# Substitutions in a minibinder against a DinB-like protein

The target is a bacterial DinB-like domain protein. Its site combines helices bearing nonpolar side chains and histidines with a loop where tryptophans sit among small and polar residues.

Target sequence: MTTTDSIFQRALSAMLTEIFDGPPGQEAYVLNPGDPGLLRQLDSIDASTASERPGFERSTIASHVDHLHFGLAMLNRWAAGEANPWAGSDWNASWRRTTVTDDAWRTLRDALRDEAATWRKVVAERTNWDGMAAPAALSTAAHTAYHLGAIRQILAGVQARA

Starting binder, 88 residues: MSFLQLYYKLKGIAEFYAEEEPTEKNLKIVKQALEILEEFKAKFLKAYKSGDFDEDVEDDLHNEIMNSVIDLFFENGLPFAIFFYALF

In silico complex, binder last:
Amino acid sequence: MTTTDSIFQRALSAMLTEIFDGPPGQEAYVLNPGDPGLLRQLDSIDASTASERPGFERSTIASHVDHLHFGLAMLNRWAAGEANPWAGSDWNASWRRTTVTDDAWRTLRDALRDEAATWRKVVAERTNWDGMAAPAALSTAAHTAYHLGAIRQILAGVQARA
Amino acid sequence: MSFLQLYYKLKGIAEFYAEEEPTEKNLKIVKQALEILEEFKAKFLKAYKSGDFDEDVEDDLHNEIMNSVIDLFFENGLPFAIFFYALF
């Protein structure tokens, strides 16, 4: 593994750690120090709140989380050796899942946590970052942060109505 | 995401791939991808103009275009779908 590949791998791993778990210390690039990150943020949200529609859009916190889970699950299946886990996929199924029961919400949060941990391990063990591998993997961090932002806006909207 | 937003995103990614790795094989595959994209755009416009367009029709078009482009790239050994998926 080249020096450039090693720097990219460590940078991406640090970004994923920060976004999912919050900054481990005072050094932070996307979130402020002390931020809980995505996974602990979701643990503070109950199923009723995750199912609320604060505006005119159809998406809820639950649908954003299902979307993130769908994405990481497919990547992890591909990384584990499945040739084409995307074949025949319903790319809109997660967006249609706008409500969750207490049990479904717990299951979904746990599933996302597991897929995030697996993907972080995939990144930490990958040695070749040539071609489209680097932008594809980097995009997982950027896209997760995008949805964390969306989740936080929905949450603020729900809390403002409470 | 609207069908047209998805269409332009897929088109841009295909064109970017052709610019970054312009082998004869890859240019042929990208040309096929662009042809698929235009066929689905025509299908969308027909449904939209006829008044037979709703969320179910749009969801079906989304899945069909995504799966067609993904299958084309994977069948030719190009891991394009990782890039697409990471962006959605």

All structures and outcomes here are computed rather than measured. Each design is built on and compared with the reference, the best design so far, initially the starting binder.

## Tyr85 to Phe

Binder Tyr85, in the C-terminal loop, touches target Gly71 and Leu75 and hydrogen-bonds to the Gly71 backbone. The binding prediction for Phe is essentially no change, so the reference stays. Phe makes no steady contact, suggesting that the tyrosine's interactions contribute little here.

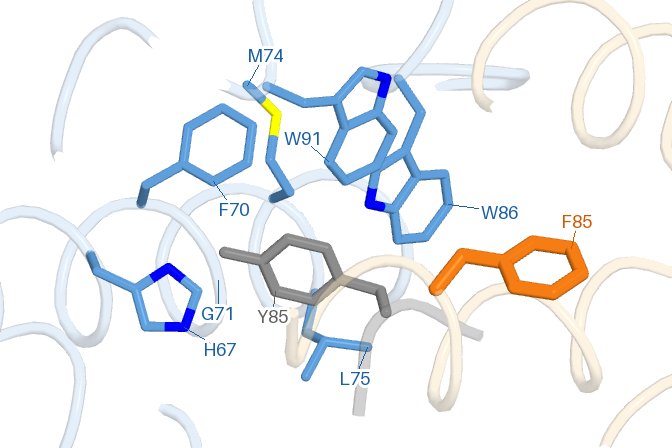
Tyr85 to Phe near target Gly71 and Leu75, with the old side chain gray, the new one orange and target residues blue. Each close-up shows one of several predicted models, with close polar atoms joined by dashes; the text follows the consensus of the predictions, so the two can differ.

## Ala86 to Asn

In the same binder loop, Ala86 rests against target Ser139. Asn leaves the predicted hold about as it was and is not kept. It hydrogen-bonds to Ser139 and reaches target His143, but shedding water from the amide may offset those gains.

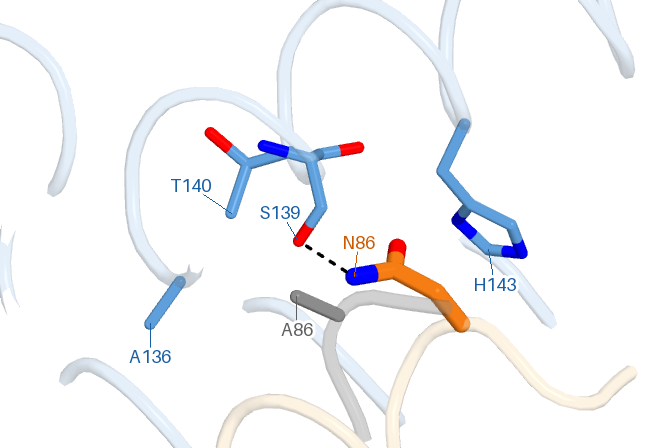
Ala86 to Asn beside target Ser139 and His143.

## Asn63 to Val

Binder Asn63, in helix 3, hydrogen-bonds to target Asp90 and the Trp91 backbone. Val badly hurts computed binding and is dropped. The binder cannot be placed reliably, perhaps because a nonpolar side chain cannot supply those bonds.

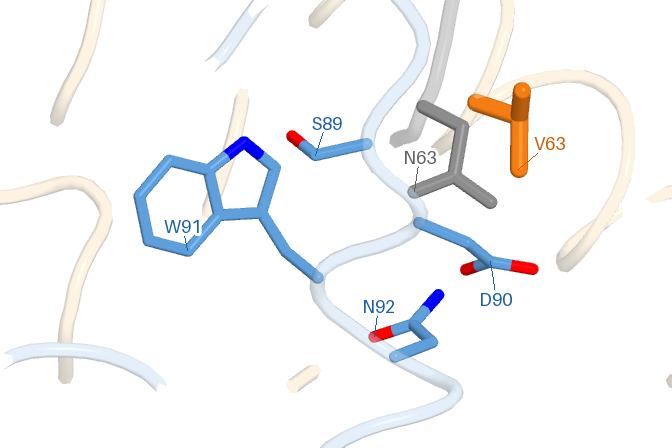
Asn63 to Val near target Asp90 and Trp91.

## Asn63 to Ser

Ser puts a small hydroxyl side chain where the binder's amide meets target Asp90 and Trp91. This design is expected to fall far short of the reference, which stands. Again no dependable binding arrangement emerges; Ser is polar but probably too short to bridge the same partners.

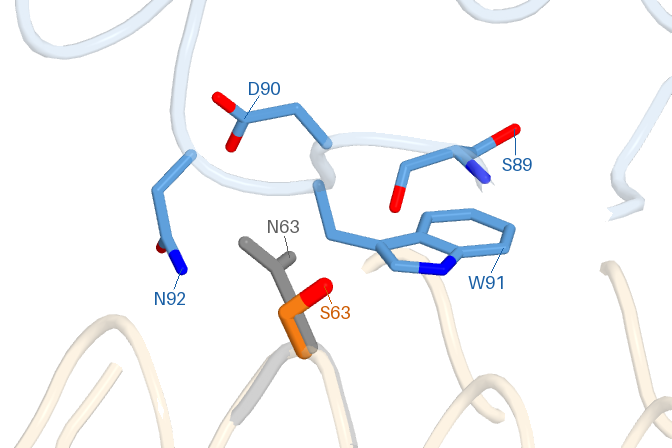
Asn63 to Ser, laid onto the reference pose, near target Asp90 and Trp91.

## Ile70 to Arg

Further along binder helix 3, Ile70 lies against target Trp86 and Trp91. Arg sharply reduces predicted binding and is discarded. The binder's placement becomes uncertain, plausibly because a long, charged side chain fits this hydrophobic patch poorly.

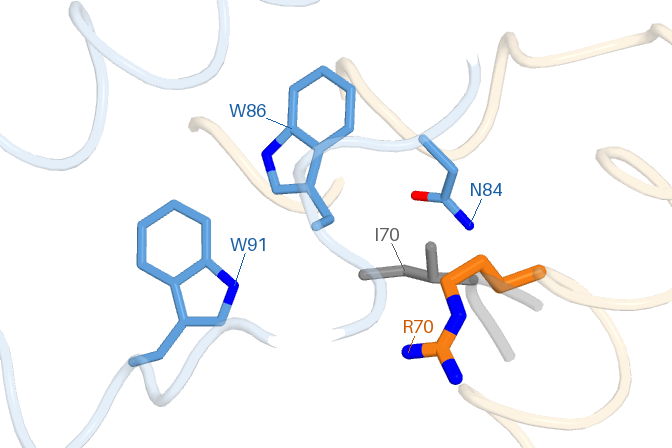
Ile70 to Arg beside target Trp86 and Trp91.

## Leu87 to Thr

Leu87, in the binder's terminal loop, has no consistent target partner. The prediction for Thr is no real change, and Leu stays. The binder shifts, and the Thr backbone hydrogen-bonds to target His67 without evident benefit.

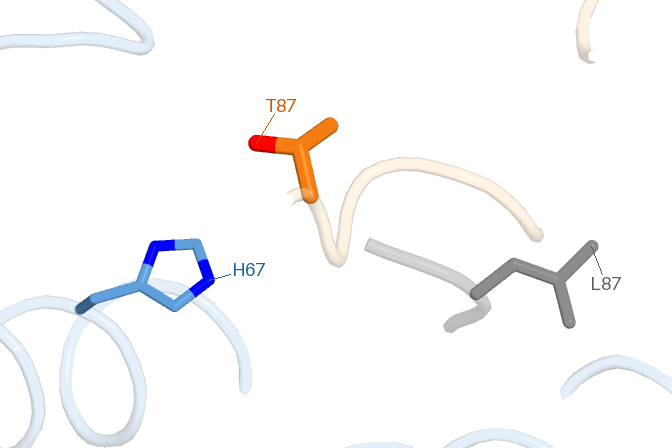
Leu87 to Thr near target His67, with the old binder laid onto the new pose.

## Asn63 to Met

Flexible Met replaces the binder amide that bonds to target Asp90 and Trp91. It leaves the modelled hold much looser, so Asn remains. No trustworthy pose results. Taken with Val and Ser, this suggests that the position needs both the reach and the hydrogen bonding of Asn.

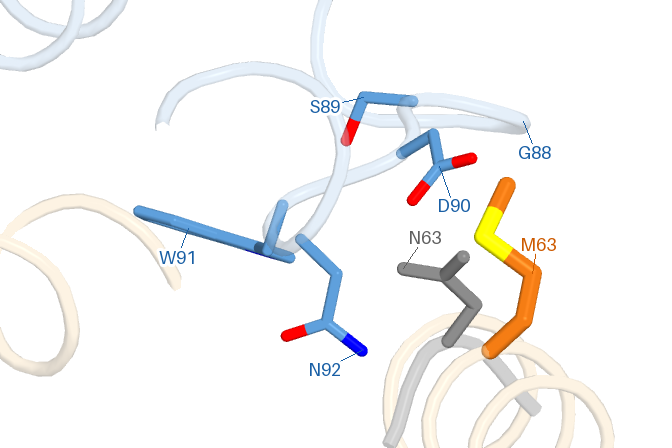
Asn63 to Met near target Asp90, Trp91 and Asn92.

## Phe74 to Thr

Binder Phe74, in helix 3, contacts target Asn84 and Trp86. Thr neither helps nor hurts computed binding appreciably and is not adopted. It keeps the Asn84 contact but loses Trp86, while binder Phe88 loses its backbone bond to target His67. The ring at position 74 appears dispensable.

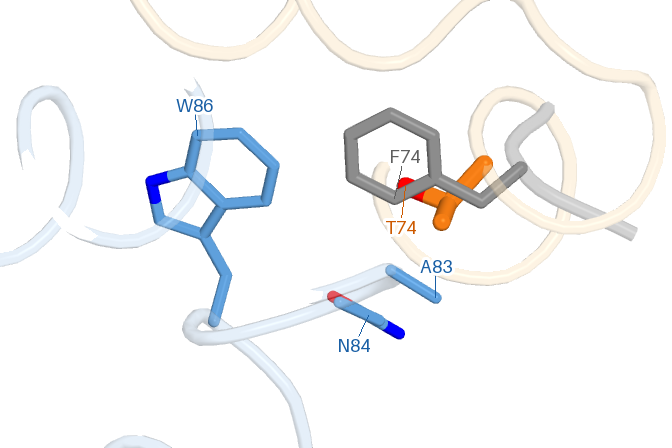
Phe74 to Thr beside target Asn84 and Trp86.

## Phe88 to Thr

The binder's last residue, Phe88, hydrogen-bonds through its backbone to target His67 and His143. With Thr, the design is expected to roughly equal the reference, which is retained. Thr only grazes those histidines and target Trp95; a new contact between binder Phe16 and target Pro135 may compensate.

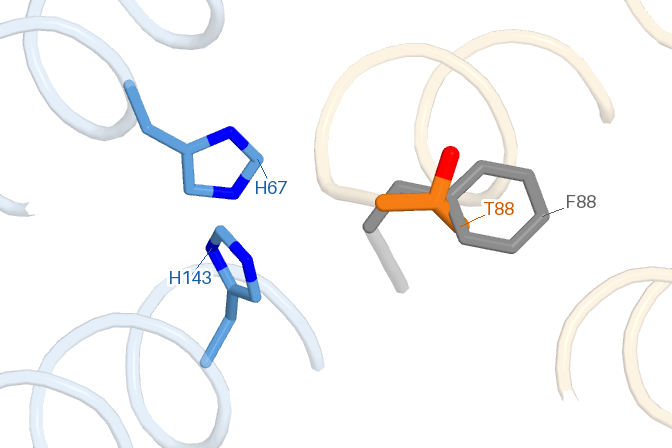
Phe88 to Thr near target His67 and His143.

## Tyr17 to Leu and Glu55 to Pro

Binder Tyr17, in helix 1, touches target Met132, and binder Glu55, in helix 3, forms a salt bridge with target Arg58. Together the substitutions scarcely alter predicted binding, and neither is kept. Leu still meets Met132, whereas Pro loses Arg58. The salt bridge seems inessential, although its effect is not isolated.

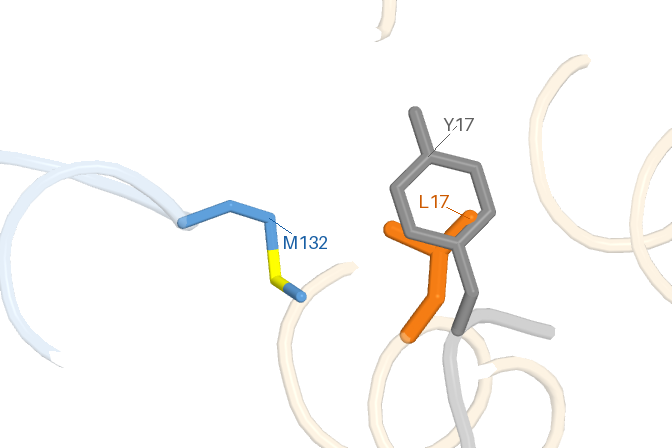
Tyr17 to Leu beside target Met132.

## Phe83 to Tyr and Tyr85 to Phe

Binder Phe83, in helix 4, contacts target Met132, Pro135 and Ala136, while binder Tyr85 meets target Gly71 and Leu75. The prediction for the pair is about level, so the reference stands. Tyr83 retains only Met132, but Phe85 now nestles against target Gly71, Leu72, Leu75, Ser139 and Thr140. Gains and losses in packing may cancel.

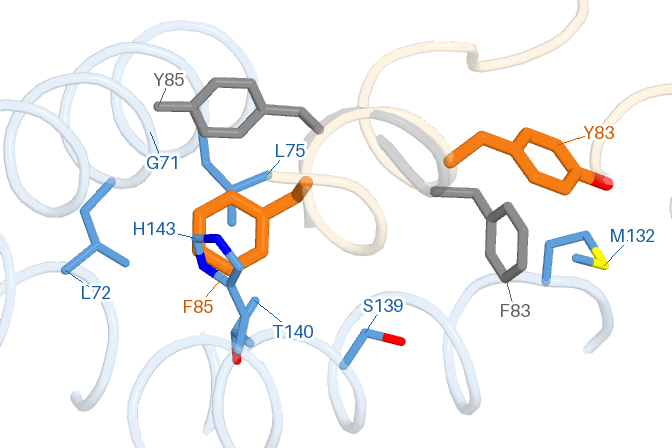
Phe83 to Tyr and Tyr85 to Phe near target Leu75, Met132 and Ser139.

## Phe84 to Asn

Binder Phe84, in helix 4, makes no lasting target contact. Asn leaves the predicted hold much tighter, and this design becomes the reference.

The new residue hydrogen-bonds to target Trp86 and the Gly71 backbone and lies against target Leu75. An amide can both donate and accept hydrogen bonds, which probably lets it link the target's helix and loop. Elsewhere, binder Asp59 and His62 gain bonds to target Asn92, while binder Phe88 loses its bond to target His67.

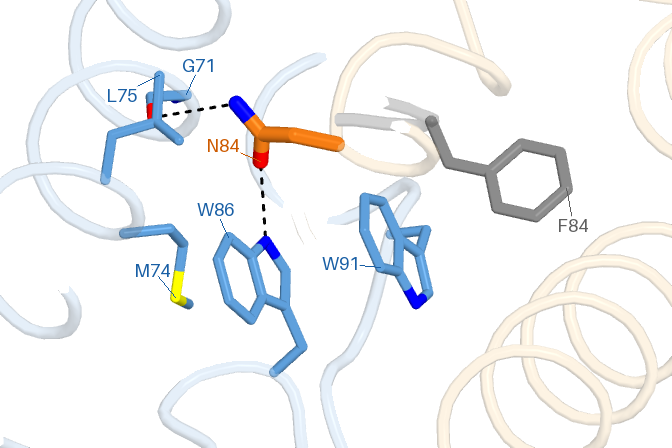
Phe84 to Asn among target Gly71, Leu75 and Trp86.

## Phe74 to Ala and Phe88 to Asn

In this reference, binder Phe74 touches target Ala83 and Asn84, and binder Phe88 touches target His143 and Tyr146. The pair helps computed binding, and both substitutions carry forward.

Asn88 hydrogen-bonds to target His67, His143 and His147. Ala74 only brushes target Asn84, which gains a bond from binder Asp71. A polar terminus may suit the histidines, and Ala may make room for Asp71, but neither substitution can be credited alone.

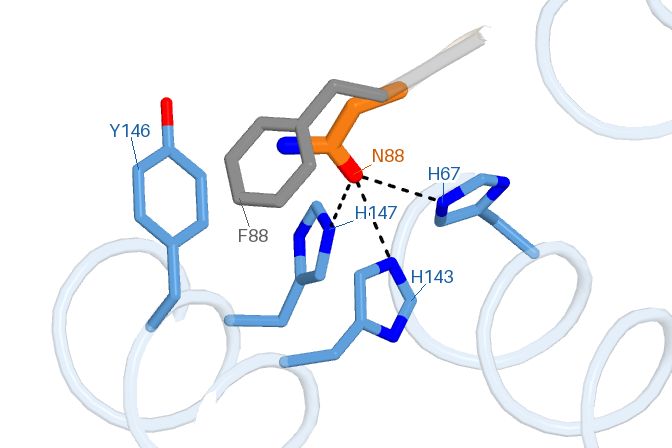
Phe88 to Asn near target His67, His143 and His147.

## Phe80 to Pro

Binder Phe80 begins helix 4 and contacts target Trp78, Asn84 and Trp86. Given Pro, the design is expected to surpass the reference, and so replaces it.

Pro keeps both tryptophan contacts, and binder Pro79 trades target Met132 for Trp78. Binder Asn88 loses its bond to target His67 but gains a backbone bond to His147. Proline often suits the start of a helix, so it may steady this turn while still offering the tryptophans a nonpolar ring.

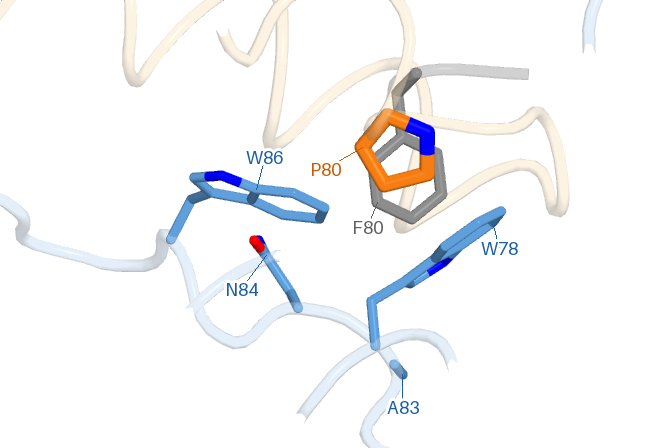
Phe80 to Pro beside target Trp78 and Trp86.

## Tyr85 to Val

Binder Tyr85 now lies against target Leu75, Ser139, Thr140 and His143. Val greatly reduces predicted binding, so Tyr stays. Val reaches only Ser139, and binder Asp59 and His62 lose their hydrogen bonds to target Asn92. Since Phe is tolerated, albeit in the starting binder, the missing ring probably matters more than the missing hydroxyl.

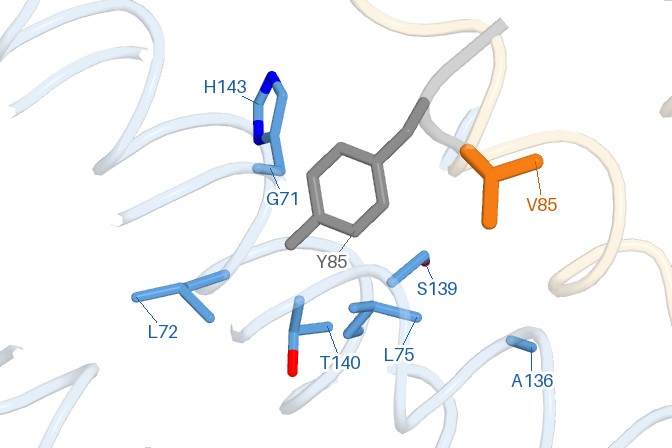
Tyr85 to Val near target Leu75, Ser139, Thr140 and His143.

## The resulting binder and the target's preferences

The best design combines Phe74 to Ala, Phe80 to Pro, Phe84 to Asn and Phe88 to Asn. Its predicted binding is far better than the starting binder's, and its interface is modelled with confidence.

Final sequence: MSFLQLYYKLKGIAEFYAEEEPTEKNLKIVKQALEILEEFKAKFLKAYKSGDFDEDVEDDLHNEIMNSVIDLFAENGLPPAIFNYALN

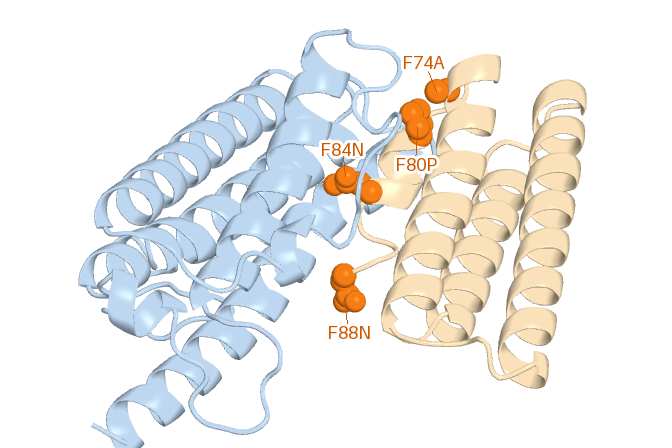
The final complex, with the target pale blue, the binder pale orange and side chains that differ from the start as orange spheres.

Along the target's loop, the predictions favor binder Asn63 for hydrogen bonding and nonpolar Ile70 against the tryptophans. Binder Asp59, His62, Met66 and Asn67 also contact this loop, though none is varied. Toward the binder's C-terminus, they favor Pro at 80, a compact amide at 84, an aromatic ring at 85 and, in combination with Ala74, Asn at 88 by the target's histidines.

They argue against Val, Ser or Met at binder position 63, Arg at 70 and Val at 85. An added hydrogen bond is not enough by itself, as positions 86 and 87 show: the predictions seem to reward polar groups that bridge neighboring target partners while the surrounding nonpolar packing is preserved.